A nanobody against 6-carboxy-5,6,7,8-tetrahydropterin synthase

Let's begin with the surface our nanobody covers on 6-carboxy-5,6,7,8-tetrahydropterin synthase: mainly a helix, a strand and nearby loops, where hydrophobic and charged side chains sit close together. Every structure and outcome here comes from a computer prediction, with nothing measured at the bench.

Here is the target: MGMPFYSTKTYGHNIGLACVFRQPNADHSHCHLLHGYSLAFKFTFGCDELDNKNWAVDFGGLKPLKAWLEDKFDHKLALDFNDPHLEKFKELEVLDLAEIRMFDGVGAEMFAKHAFEFADELIREKTDGRCFVDSVECMEHGANSAIYNKR

And here is the starting nanobody: QVQLVESGGGLVQAGGSLRLSCAASGRTSSISLMGWFRRAPGKEREFVATIWWNNVVTFYTDSVKGRFTISRDHAKNTVSLQMNSLRPEDTAVYYCAADHKNHLILRPDQEHYWGQGTRVTVSA

Numbering runs sequentially along each chain. From the binder's CDR2 loop, W52 and N55 rest against target F81. From CDR3, N102 pairs with the target's strand, L104 and I105 lie against its helix, and R107 reaches target D96. We compare each mutant with the working design, meaning the best one so far.

1. We start with N55->K in CDR2 and R107->K in CDR3, which together are predicted to be helpful. Binder K55 keeps the contact with target F81 and adds a salt bridge to target D104. Binder K107, like the arginine, bridges to target D96 and hydrogen-bonds to the backbone of target E93, and now also leans against that residue. The extra charge pair may explain the gain, though neither mutation is tested alone. Both enter the working design.

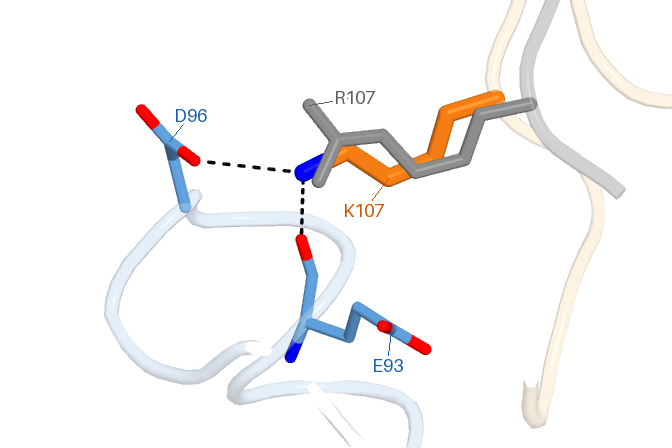
Here is R107->K, with the old side chain gray, the new one orange, and target E93 and D96 blue. Throughout, dashed lines are the polar contacts of just the one model drawn; a bond that most other predictions lack is treated as absent in the text.

2. Next, V57->I and F59->R in CDR2 give a mutant that is far inferior by the score. Binder V57 only grazes target L86, while F59 lies across target L86, E87 and K90. The mutant cannot be placed reliably, so we can only suspect that the helix misses its aromatic partner.

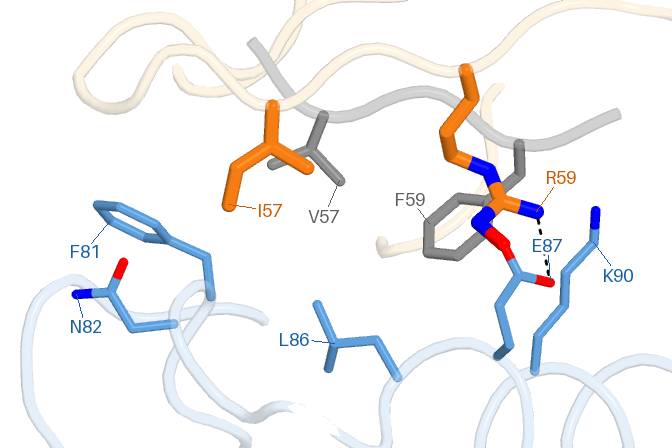
F59->R and V57->I appear with target F81, L86, E87 and K90.

3. Pairing F59->K with K101->R in CDR3 is predicted to be very harmful. In the working design, binder K101 forms a salt bridge with target D71, and its backbone hydrogen-bonds to target K72 and R101. No dependable pose emerges. Since arginine preserves that charge, losing the F59 ring again seems the likelier cause.

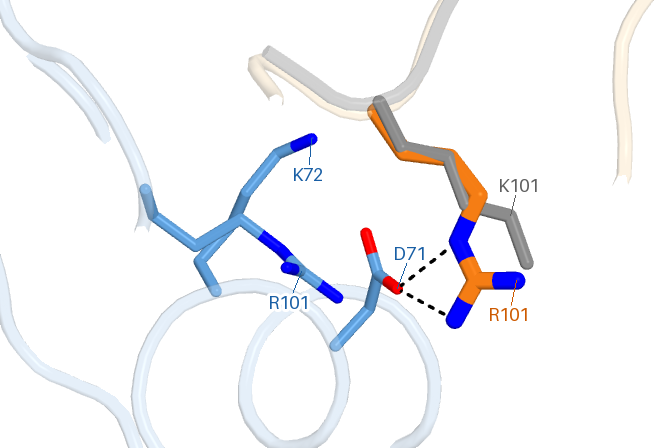
K101->R is shown with target D71, K72 and R101.

4. On its own, L104->Q in CDR3 is predicted to be harmful. The leucine nestles among target K90, I100 and M102, between helix and strand. With glutamine the placement becomes uncertain, plausibly because a polar amide suits this greasy spot poorly.

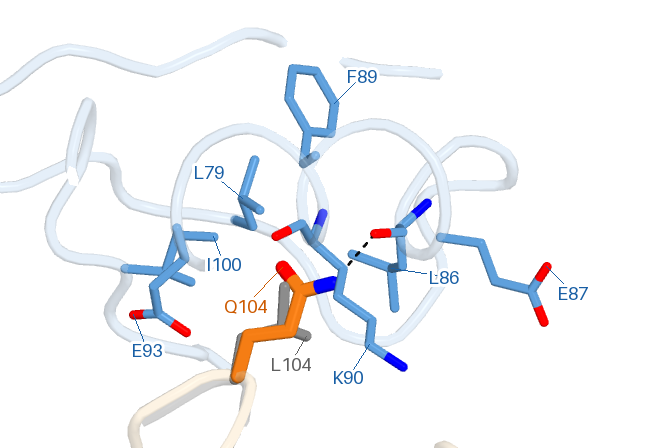
We see L104->Q among target residues including L86, F89, K90 and I100.

5. The CDR2 mutation W52->Y is predicted to be harmless, leaving things about level. Tyrosine touches target F81 and M102 just as tryptophan does, so a smaller ring appears sufficient. Elsewhere, polar contacts are traded: binder K65 gains a salt bridge to target E87, for example, while binder K107 loses its hydrogen bond to target E93. We stay with the working design.

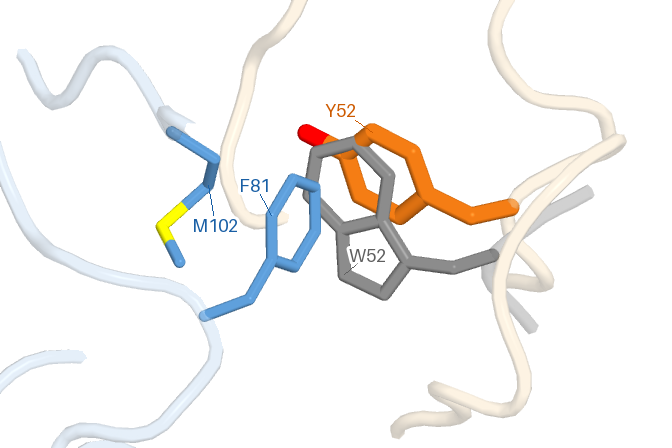
W52->Y is drawn beside target F81 and M102.

6. Now take K55->H with L104->F, a combination that is inferior by the score. Histidine, being mostly neutral, is a weak substitute in the salt bridge to target D104, and phenylalanine may be too bulky beside target I100 and M102. Without a trustworthy pose, both explanations remain guesses.

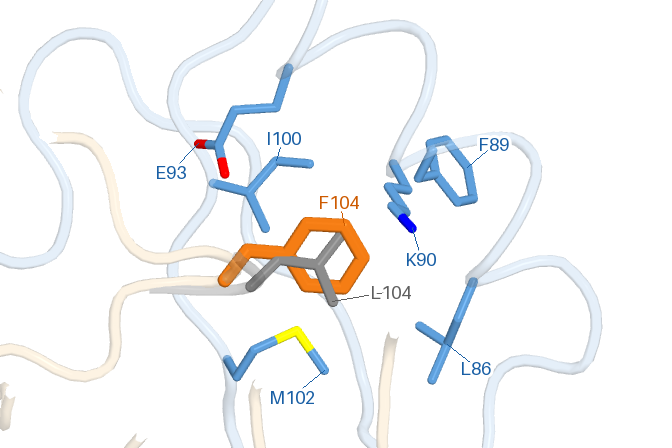
This view shows L104->F with target F89, K90, I100 and M102.

7. Changing two CDR3 neighbours, L104->S and I105->M, is predicted to be very harmful. Binder I105 normally lies against target K90 and E93, beside the leucine's site. The mutant finds no convincing position. Small, polar serine probably leaves that site unfilled, although methionine may contribute too.

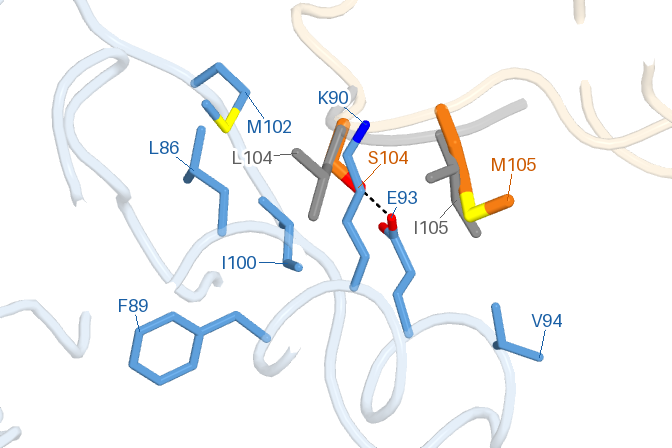
L104->S and I105->M appear with target K90, E93, V94, I100 and M102.

8. The mutant carrying W52->I and I105->N is far inferior by the score. It gives up both the ring against target F81 and M102 and the hydrophobic side chain against target K90 and E93. Its pose is unreliable, and either loss could be responsible.

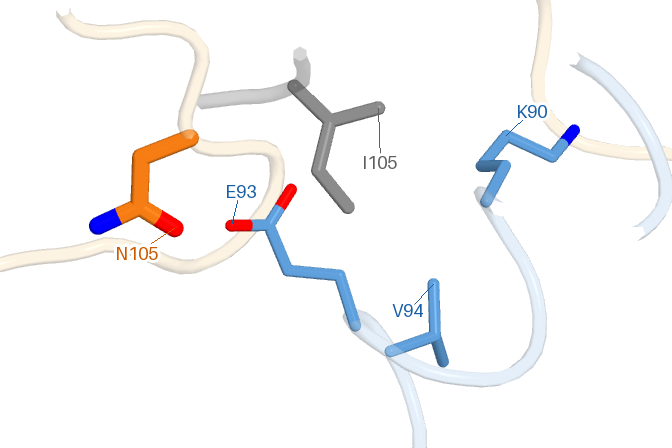
I105->N is shown near target K90, E93 and V94, with the mutant laid onto the earlier design's pose.

9. In CDR3, H103->R is predicted to be helpful. The histidine touches target R101 and hydrogen-bonds to it, whereas the arginine simply brings another positive charge close by. These contacts do not explain the gain. Binder R103 joins the working design.

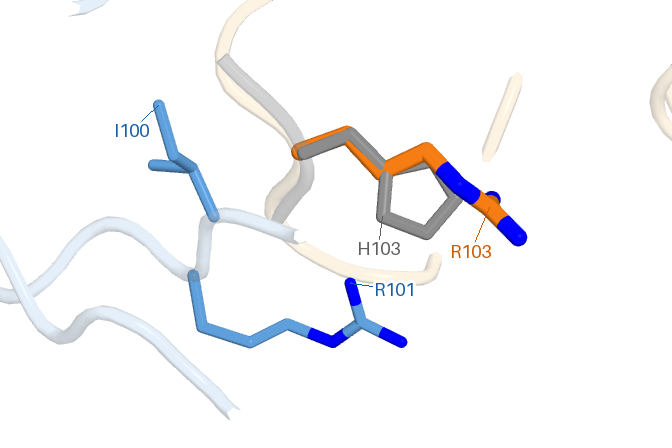
H103->R is drawn with target I100 and R101.

10. With L104->H, the mutant is far inferior by the score. In the current working design, the leucine touches target F89, K90, I100 and M102. Histidine yields no credible pose, consistent with a site that prefers an aliphatic side chain to a polar ring.

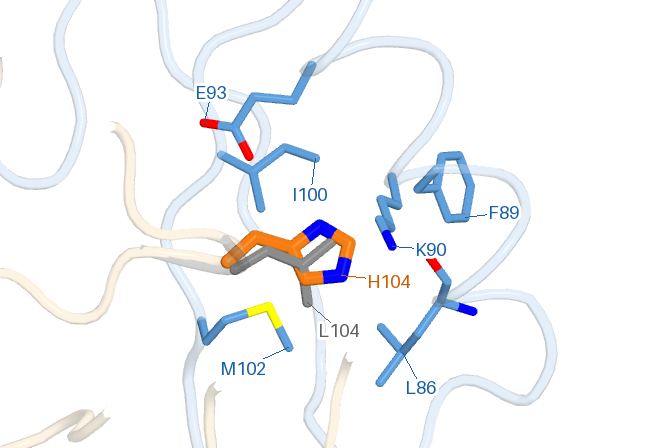
We see L104->H with target F89, K90, I100 and M102.

11. Further along CDR3, Q110->R is superior by the score. Glutamine has no consistent contact with the target, but arginine reaches target E93 and forms a salt bridge. Its length and positive charge seem well matched to this acidic part of the helix, and we carry it forward.

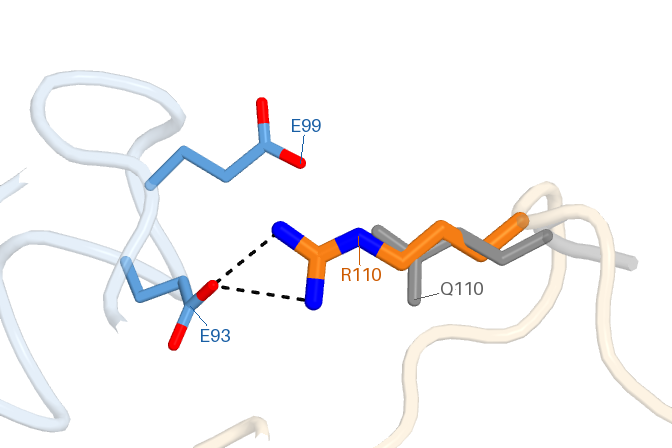
Q110->R appears with target E93 and E99.

12. The CDR3 mutation N102->D is predicted to be harmless, with essentially no change. The backbone hydrogen bond to target M102 persists, and aspartate adds a salt bridge to target K72. Perhaps the cost of pulling water off those charges offsets their attraction. The working design stays as it is.

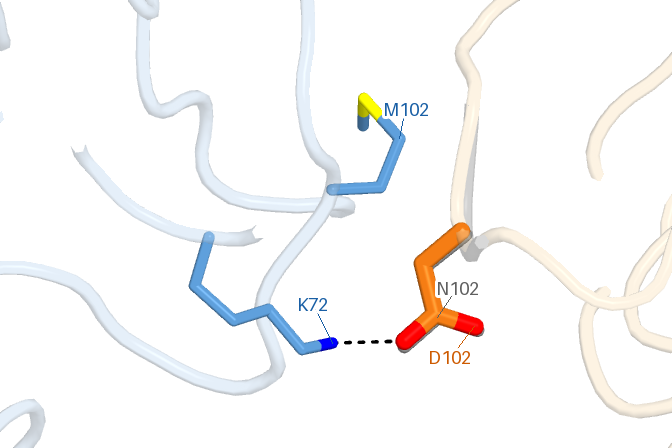
N102->D is shown beside target K72 and M102.

13. Together, N102->S and I105->R are predicted to be very harmful. Serine preserves the backbone bond to target M102. At binder position 105, isoleucine covers target K90, E93 and V94, whereas arginine leaves V94 and forms a salt bridge with E93. Meanwhile binder R110 and K107 lose their bonds to that glutamate, and binder L104 loses target F89. The new arginine may be displacing useful partners.

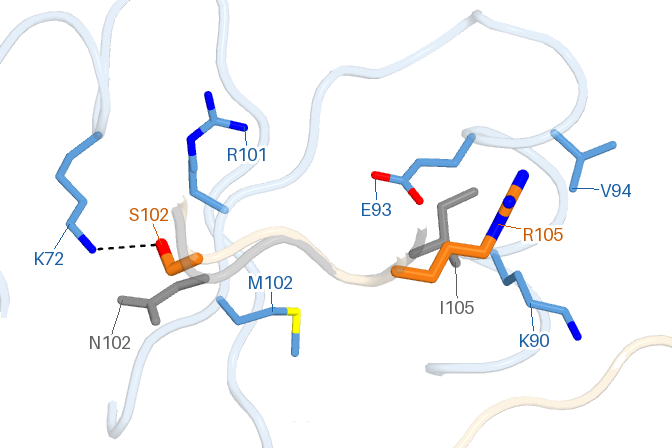
N102->S and I105->R are drawn with target K72, K90, E93, V94 and M102.

14. With K107->W in CDR3, we get a mutant far inferior by the score. Tryptophan touches target V94, but lysine's salt bridge to target D96 and hydrogen bond to the target E93 backbone disappear. Binder I105 also loses V94, and binder R110 its bridge to E93. A bulky, neutral ring apparently unsettles this whole corner.

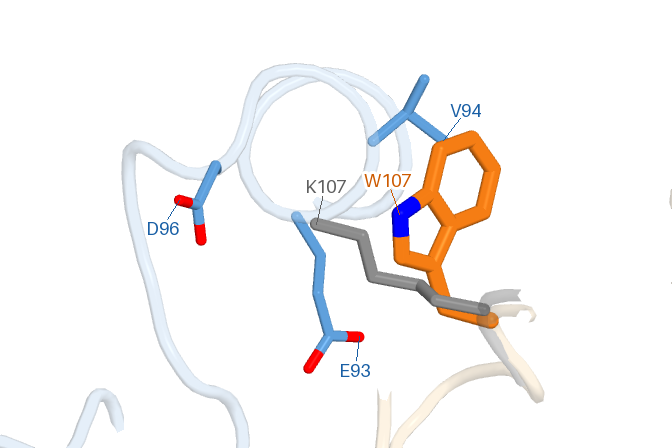
This view shows K107->W with target E93, V94 and D96.

15. Combining W52->H with N102->D is predicted to be helpful. Histidine stays against target F81 but lets go of target M102, while aspartate keeps its backbone bond and bridges to target K72. Since N102->D alone makes little difference in the same background, the gain seems to need histidine, by itself or in partnership. The contacts don't tell us why. Both mutations go forward.

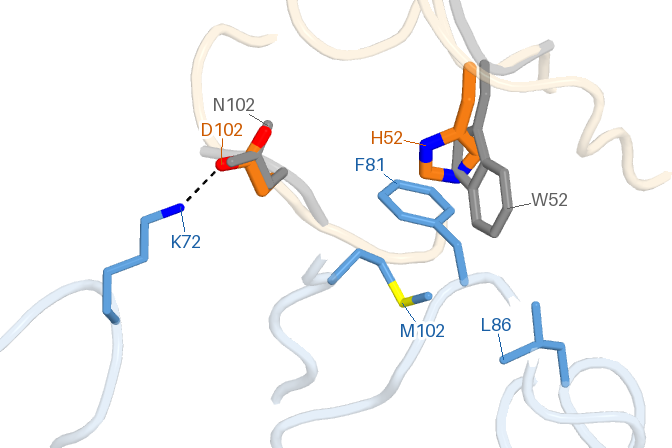
N102->D and W52->H appear with target K72, F81, L86 and M102.

16. The pair K55->G and D102->N is inferior by the score. Glycine loses lysine's contacts with target F81 and D104. Asparagine trades the salt bridge to target K72 for another hydrogen bond to the target M102 backbone. Binder W53 now touches F81, but such gains apparently fall short of replacing what is lost.

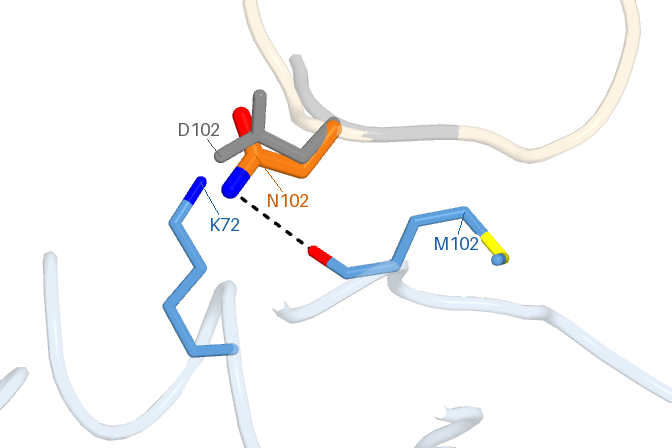
D102->N is drawn beside target K72 and M102.

17. In CDR3, D102->Y with R110->H is predicted to be harmful. Tyrosine keeps the backbone bond and settles against target F81 and M102, but loses the bridge to target K72. Histidine no longer holds target E93. The added aromatic contact seems not to repay the missing charge pairs.

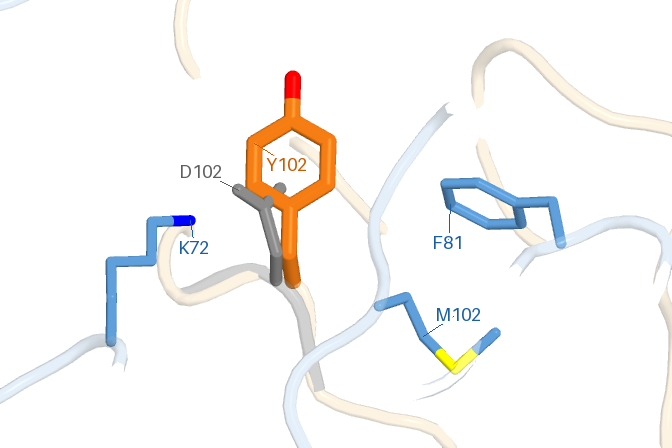
D102->Y is shown with target K72, F81 and M102.

That leaves mutant 15 as our best design, far superior to the start by the score and with a confidently predicted interface. It carries W52->H, N55->K, N102->D, H103->R, R107->K and Q110->R.

Here is its sequence: QVQLVESGGGLVQAGGSLRLSCAASGRTSSISLMGWFRRAPGKEREFVATIHWNKVVTFYTDSVKGRFTISRDHAKNTVSLQMNSLRPEDTAVYYCAADHKDRLILKPDREHYWGQGTRVTVSA

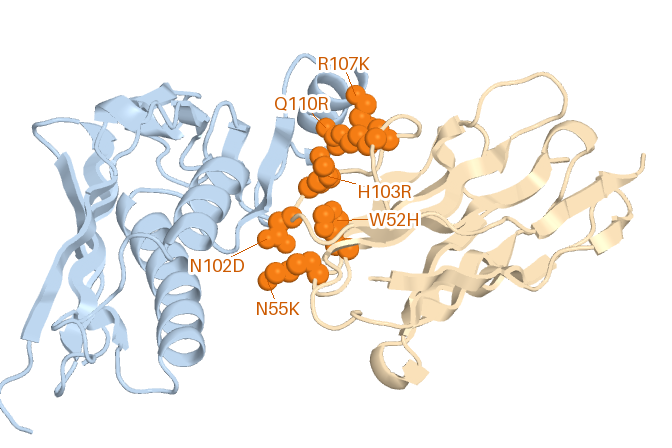
The whole final complex shows the target in pale blue and the binder in pale orange, with side chains that differ from the start as orange spheres.

So what does this target want? The predictions favor a hydrophobic centre: binder L104 between the target's helix and strand, with binder I105 and F59 along the helix. The evidence is most direct for L104, since the other two change only in double mutants. Against target F81, binder position 52 accepts rings of several sizes, and binder position 102 holds the target M102 backbone with a variety of side chains.

Around that centre, the predictions favor complementary charges. Reading binder first and target second, K55 pairs with D104, K101 with D71, D102 with K72, K107 with D96 and R110 with E93. In the final model, binder R103 also reaches target E99.

They argue against polar or aromatic replacements for binder L104 and against tryptophan at 107. Less directly, they also disfavor positive charge at binder position 59 and polar side chains at 105. A new salt bridge is no guarantee of better predicted binding, and it looks most useful when the hydrophobic centre stays intact.